# Antibody Fv variants against the pilus retraction motor protein PilT

The target was PilT, with the sequence: MRLLLDTHVLLWWLGDSPRLGPKARACFQRNDDELYASIVSLWEVAIKSRTGKIDATASLVAAHLADSAIPILPVELGHLNLLEQLPLIHRDPFDRMLVAQSLALSATIMTDDAMIGAYGVPTIAARE

The starting Fv, numbered sequentially along each chain, was: VH: QVQLVQSGAEVKKPGASVKVSCKASGYTFTSHKINWMRQAPGQGLEWMGWIDVRYGRTTYADKFQGRVTFTLDTSISTAYMELSRLRSDDTAVYYCARRYFTLEDPIYGLDIWGQGTLVTVSS VL: DVVMTQSPLSLPVTLGQPASISCRSSQSLDVGGGLILFHWYLQKPGQSPQLLIYLVSNRASGVPDRFSGSGSGTDFTLKISRVEAEDVGVYYCMQMQYSPKTFGQGTKLEIK

Backbone model:
Amino acid sequence: MRLLLDTHVLLWWLGDSPRLGPKARACFQRNDDELYASIVSLWEVAIKSRTGKIDATASLVAAHLADSAIPILPVELGHLNLLEQLPLIHRDPFDRMLVAQSLALSATIMTDDAMIGAYGVPTIAARE
Amino acid sequence: QVQLVQSGAEVKKPGASVKVSCKASGYTFTSHKINWMRQAPGQGLEWMGWIDVRYGRTTYADKFQGRVTFTLDTSISTAYMELSRLRSDDTAVYYCARRYFTLEDPIYGLDIWGQGTLVTVSS
Amino acid sequence: DVVMTQSPLSLPVTLGQPASISCRSSQSLDVGGGLILFHWYLQKPGQSPQLLIYLVSNRASGVPDRFSGSGSGTDFTLKISRVEAEDVGVYYCMQMQYSPKTFGQGTKLEIK
């Protein structure tokens, strides 16, 4: 299974947070699962780190992903084409790009955001 | 005191398997990854792979894929490496080492090493 | 695999003199993220390796300030400002940026 991790999951994983529930932990345990991060999540971290909303930096998240051999997906033109076709459910540009990238990759998104699930893409709850 | 203590030396015949233990003490075992390396006599260090102790997820170097297995017994803070279908060129000292990481101190290096376990493979 | 190439492989040094060890990677370890997953280890005779320098330039706990590391991209250097007898051993560089993680072939430092 291909899994695309949202920004909160990346941060909880980085900090060994107990907020990662048994279902999410099981996905990290399965060696058959392909884990992916998005450059858009690192962008979100960079913005929120500068404003003091997140204690981690994009540099630290990138290093942790490299350490764990988890690839970072770039934004590609095909992702932008899919983004333009998404229904206008909510306004979070980070979430909308994750949805577009999940469609391009045929991946499941690990997230607790119900708005992501409203796009009809497969999701796995992070806290459960 | 933080330490990793490995099982004793072993002598094996070609085709056999070996299982090396690595017992951690002095720190929270589930907070850091365990890496496995080997060093053939008179040679350099070779990375074999690692296990994420918190999640149990393993990564193996391609060279060892299909022959090596990393496991855990968290109840006794112990990691294991099993290498199967041994060949004479598997004769080496095998090391476990802790990869240290916290948000406050993101070292990523292998900061504590076990004492090593000599495995000799001879016919 | 990323090949790590050390130079020299053998380093005889007079006590009190400086020493320098070079390590070159076959691909850049600097991926634009700011942290470079590159480390130095010392293996003293008859001992396990020990962490010496982490993330290019940071001394591990208990490492004297006569040790320093530097570098970026593909080229990295370990320097010892004044070699002491306890510095004898084999020095290894390591990259952890790419899988598999790889070591240099080692540099044996000896007192001449």

All structures and binding outcomes were predicted from modeled interfaces, not measured.

## Heavy Y108L

Applied to the starting design, the first baseline, heavy Y108L was predicted to strongly disfavor binding. The tyrosine, in CDR-H3, had lain against Leu60, Ala63, His64 and Asp67 of a target helix and hydrogen-bonded to His64. The mutant could not be placed reliably, but the shorter, branched leucine probably fitted this surface poorly.

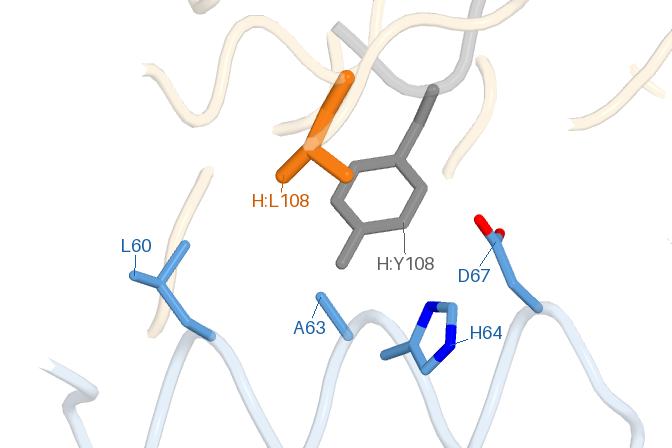
Heavy Y108L is shown with the old side chain gray, the new one orange, and target Leu60, Ala63, His64 and Asp67 blue. The close-ups each come from a single predicted structure, whose polar contacts are dashed; only those that persist from model to model count as bonds in the text.

## Heavy Y55D

Computed against the baseline, heavy Y55D was strongly negative for binding. This CDR-H2 tyrosine had packed against target Trp13, Arg25 and Phe28, with a backbone hydrogen bond to Gln29. No dependable complex emerged for the mutant. A small, charged aspartate was presumably a poor partner for the two aromatic rings.

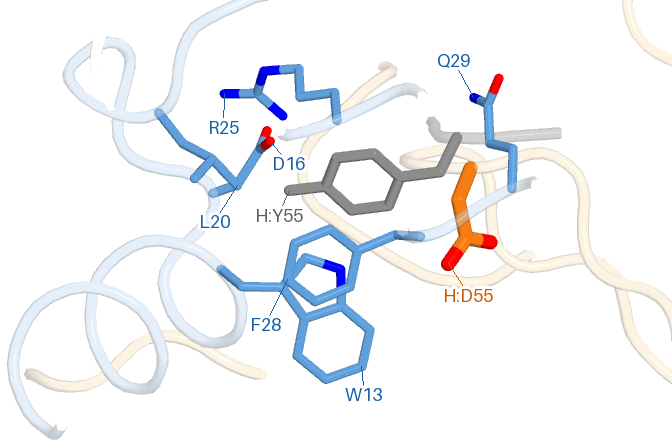
Heavy Y55D is shown with target Trp13, Arg25, Phe28 and Gln29.

## Light S99H

In essence, light S99H pushed predicted binding upward, and this mutant became the baseline. The CDR-L3 serine had only grazed target Ala69, and the histidine made no persistent contact with PilT, so the contacts did not explain the gain.

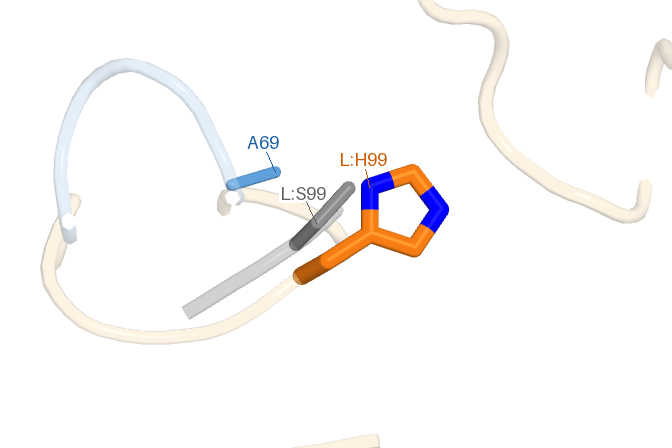
Light S99H is shown beside target Ala69.

## Heavy R99L

The prediction for heavy R99L was that binding fell sharply. The CDR-H3 arginine had formed a salt bridge with target Asp67. Although the mutant's binding mode was uncertain, leucine cannot pair with a carboxylate, and loss of that pairing was a likely cause.

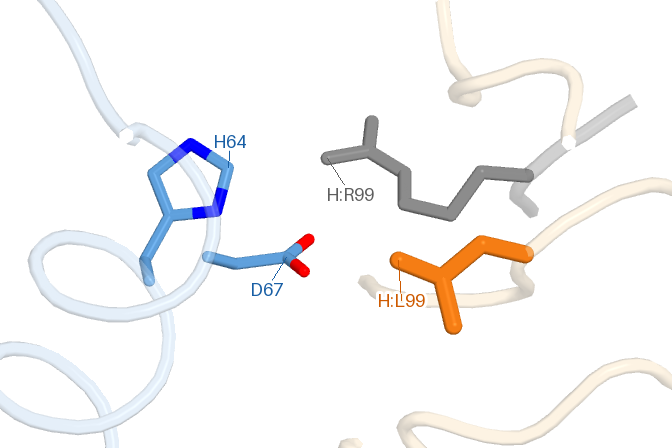
Heavy R99L is shown with target His64 and Asp67.

## Heavy Y55G and heavy F101Y

Introduced together into the baseline, heavy Y55G and F101Y strongly disfavored modeled binding. Glycine removed the ring that had rested on target Trp13, Arg25 and Phe28. The other change added a hydroxyl to a CDR-H3 ring that had contacted target Leu14, Leu60 and His64. No trustworthy structure resulted, and the two effects could not be separated.

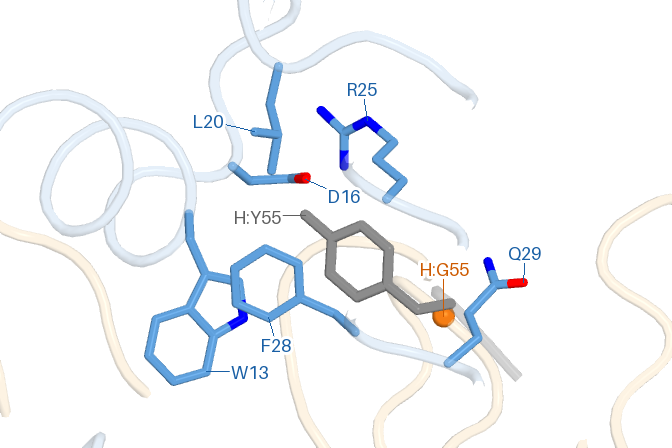
Heavy Y55G is shown with target Trp13, Arg25 and Phe28.

## Heavy Y55T

Compared with the baseline, the computed outcome of heavy Y55T was strongly negative for binding. The mutant's placement on PilT was unresolved. Threonine keeps a hydroxyl but is probably too short to span target Trp13, Arg25 and Phe28, which suggested that the tyrosine's broad ring was what mattered.

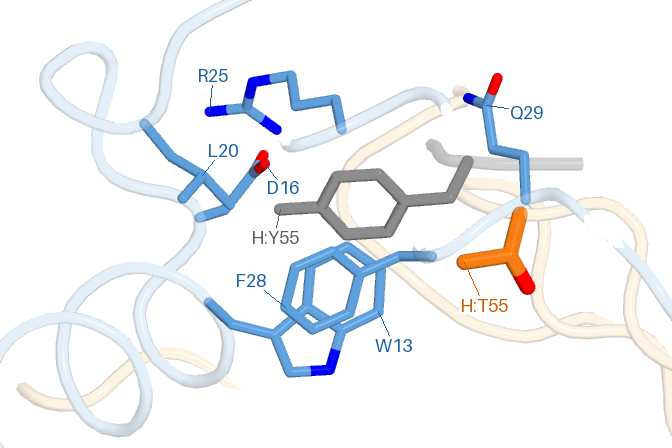
Heavy Y55T is shown among target Trp13, Arg25 and Phe28.

## Light G33A

Light G33A left predicted binding essentially where it was, and the baseline was retained. The CDR-L1 glycine had brushed target Ser59, whereas alanine packed against it and formed a backbone hydrogen bond. Heavy Tyr55 also reached target Leu20, but these additions brought no evident benefit.

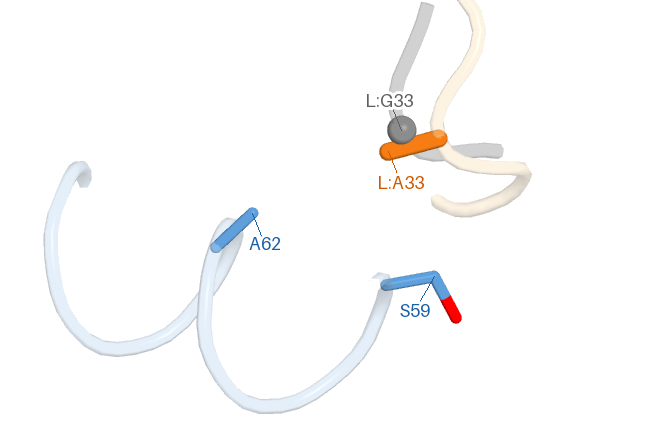
Light G33A is shown with target Ser59 and Ala62.

## Light L35A

For light L35A, the prediction was a steep drop in binding. The CDR-L1 leucine had covered target Leu60 and Ala63, while alanine kept only a marginal contact with Ala63. This nonpolar patch of the helix appeared to need a hydrophobic side chain with more reach than a methyl group.

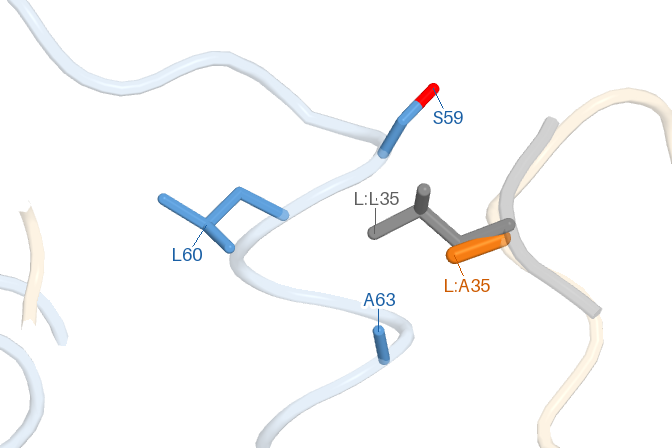
Light L35A is shown with target Ser59, Leu60 and Ala63.

## Heavy S31K and light L37W

Applied to the baseline, heavy S31K with light L37W was expected to disfavor binding severely. Heavy Ser31, in CDR-H1, had made no stable contact, whereas light Leu37, in CDR-L1, had sat against target Ala63, Ala66 and Asp67. The bulky tryptophan may have crowded the helix, but the mutant gave no reliable complex and neither change was tested alone.

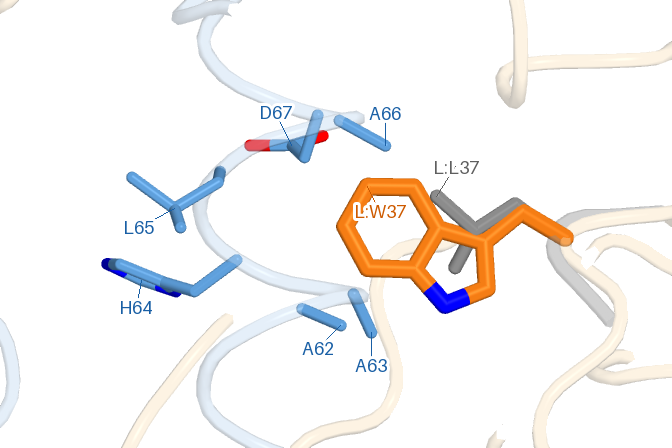
Light L37W is laid onto the earlier design's pose, near target Ala63, Ala66 and Asp67.

## Heavy R57L and heavy F101R

Computed against the baseline, heavy R57L with F101R was markedly negative for binding. Heavy Arg57, in CDR-H2, had hydrogen-bonded to the backbone of target Phe28, Arg30 and Asp33 and leaned on target Phe28 and Leu35. A leucine side chain cannot donate such bonds, and F101R put a charge where a ring had met target Leu14, Leu60 and His64. Either change could have been responsible, and the new contacts could not be established.

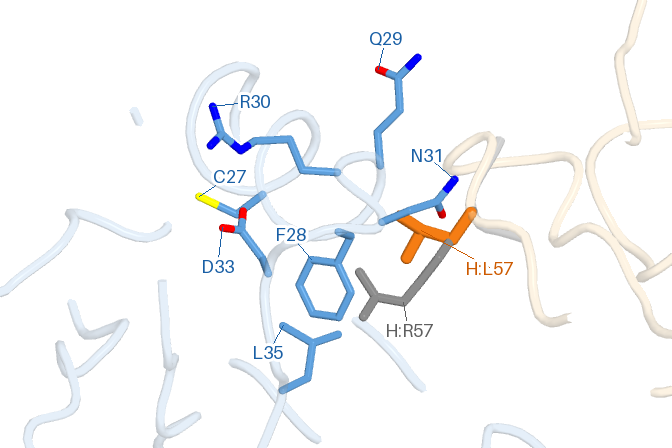
Heavy R57L is laid onto the earlier design's pose, near target Phe28, Arg30, Asp33 and Leu35.

## Light M96S

Overall, light M96S moved predicted binding upward, and it joined light S99H in the baseline. At this CDR-L3 position, methionine and serine both only skirted target Ala66 and Asp67. Heavy Tyr55 gained a contact with target Leu20, but it had also done so in the neutral light G33A mutant. The smaller side chain may have eased local packing, although the contacts gave no clear reason.

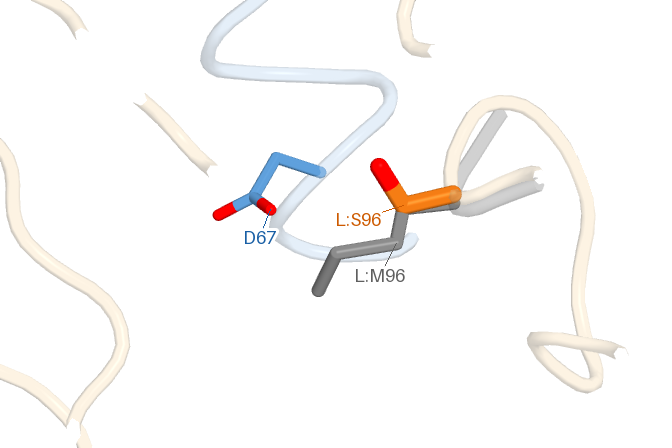
Light M96S is shown beside target Asp67.

## Heavy Y108M

The prediction for heavy Y108M was that binding stayed about level, and the change was not kept. Methionine held on to target Ala63 and Asp67 but gave up the tyrosine's contacts with Leu60 and His64, including the hydrogen bond. Light His99 gained packing against target Asp67 and Ala69, while light Lys101 lost a hydrogen bond to the Asp67 backbone. The ring thus seemed dispensable, and flexible methionine may have adapted to the helix where branched leucine could not.

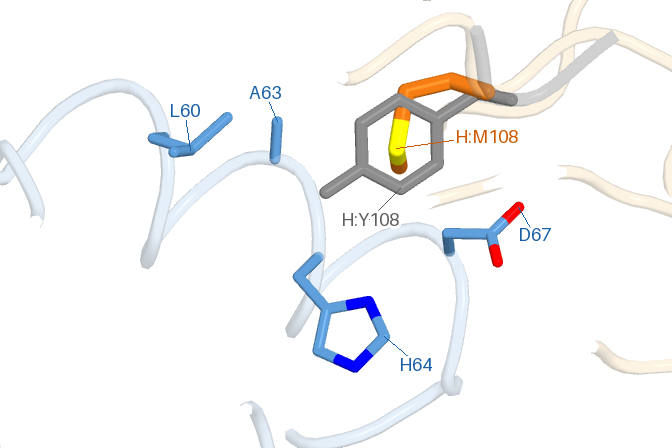
Heavy Y108M is shown with target Leu60, Ala63, His64 and Asp67.

## Heavy R99F and heavy F101Y

Added to the baseline, heavy R99F and F101Y greatly disfavored predicted binding. Heavy Phe99 touched target Asp67 but could not replace the salt bridge. Heavy Tyr101 kept target Leu14 and His64, lost Leu60 and hydrogen-bonded to Ser68. Hydrogen bonds involving backbone atoms appeared elsewhere, but heavy Arg54 lost its salt bridge to target Asp16 and heavy Pro106 left target Leu60. Given the heavy R99L result, removing the arginine plausibly contributed, though neither change was isolated.

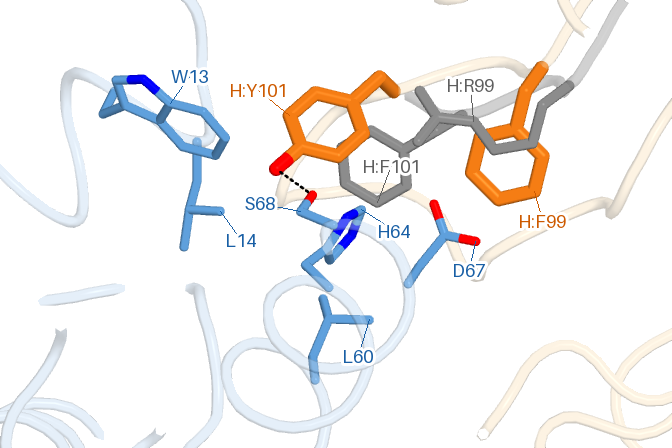
Heavy R99F and F101Y are shown with target Leu14, Leu60, His64, Asp67 and Ser68.

## Heavy Y55Q

Relative to the baseline, the computed outcome of heavy Y55Q was negative for binding. The tyrosine had contacted target Trp13, Leu20, Arg25 and Phe28, whereas glutamine packed only against Phe28 and made a backbone hydrogen bond to Gln29. Its length may have preserved part of the packing, consistent with a milder penalty than those of aspartate and threonine on earlier baselines.

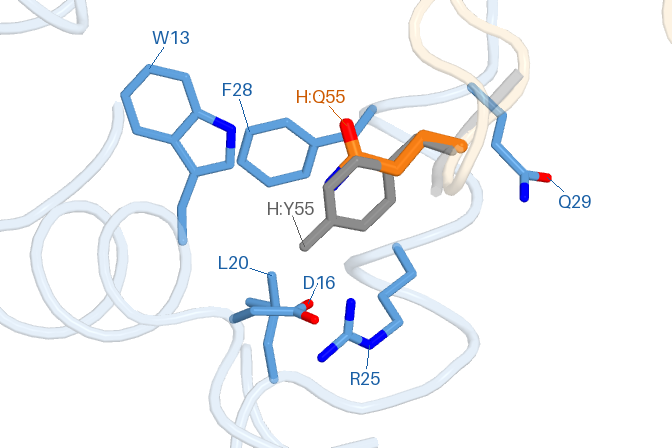
Heavy Y55Q is shown with target Trp13, Leu20, Arg25, Phe28 and Gln29.

## Heavy R99F and light L35I

Taken together, heavy R99F and light L35I drove modeled binding far downward. Isoleucine kept the leucine's contacts with target Leu60 and Ala63 and added Ser59, while phenylalanine again traded the salt bridge to target Asp67 for packing. Heavy Arg54 and Tyr55 gained hydrogen bonds to the target backbone but lost, respectively, the salt bridge to Asp16 and the packing against Arg25. Loss of heavy Arg99 was the likelier cause, since every mutant lacking it fared badly, but light L35I was not tested alone.

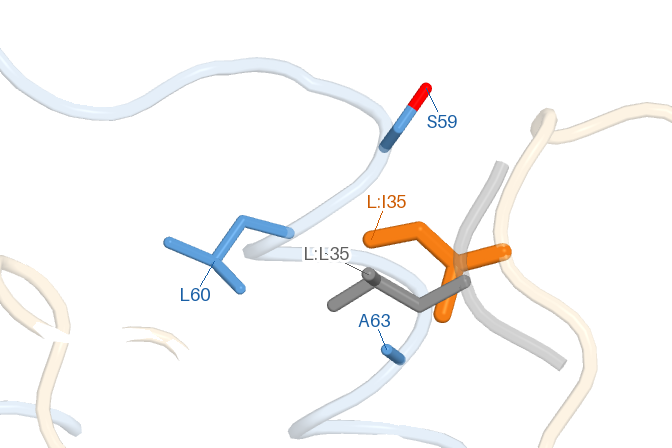
Light L35I is shown with target Ser59, Leu60 and Ala63.

## Heavy V53P and light S96G

For heavy V53P with light S96G, the prediction was that binding rose, and both changes were kept. Heavy position 53, in CDR-H2, had no lasting target contact before or after, and light position 96 stayed at the fringe of target Ala66 and Asp67. Elsewhere, heavy Lys33 gained a hydrogen bond to the backbone of target Asp67 as light Lys101 lost one, and light His99 settled against target Asp67 and Ala69. Heavy Arg54 also no longer lay near the like charge of target Arg25. The benefit was probably indirect, through loop shape, and could not be assigned to either change.

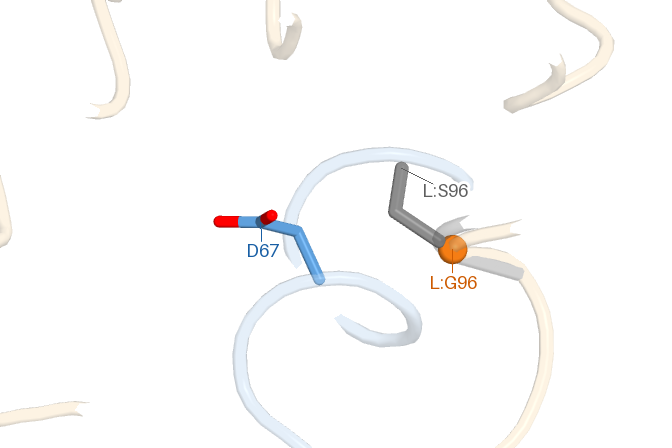
Light S96G is shown beside target Asp67.

## Heavy V53P, light M96G and light S99H combined

The best design carried these three net changes and was predicted to bind far better than the starting Fv, with a confidently modeled interface.

Its sequence was: VH: QVQLVQSGAEVKKPGASVKVSCKASGYTFTSHKINWMRQAPGQGLEWMGWIDPRYGRTTYADKFQGRVTFTLDTSISTAYMELSRLRSDDTAVYYCARRYFTLEDPIYGLDIWGQGTLVTVSS VL: DVVMTQSPLSLPVTLGQPASISCRSSQSLDVGGGLILFHWYLQKPGQSPQLLIYLVSNRASGVPDRFSGSGSGTDFTLKISRVEAEDVGVYYCMQGQYHPKTFGQGTKLEIK

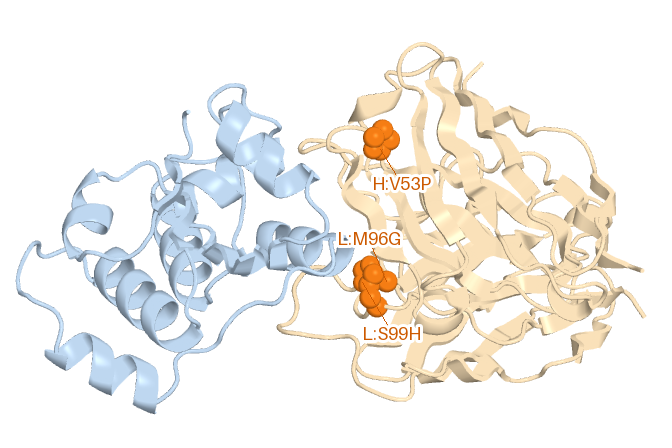
The final complex is shown with PilT pale blue, the Fv pale orange, and side chains that differ from the start as orange spheres.

The predictions favored positive charge around target Asp67, which formed salt bridges with heavy Lys33, heavy Arg99 and light Lys101 in the final model. They also favored tyrosine at heavy 55 against target Trp13, Arg25 and Phe28, a sizeable hydrophobic residue at light 35 over target Leu60 and Ala63, and tyrosine or methionine at heavy 108. The backbone-binding heavy Arg57 and the nonpolar heavy Phe101 and light Leu37 appeared worth retaining, although they were changed only in double mutants.

The changes to avoid, by these predictions, were hydrophobic replacements for heavy Arg99, smaller polar or acidic residues at heavy 55, leucine at heavy 108 and alanine at light 35. Predicted gains came at positions with little initial target contact: histidine at light 99 and a small residue at light 96, either serine or, alongside heavy Pro53, glycine.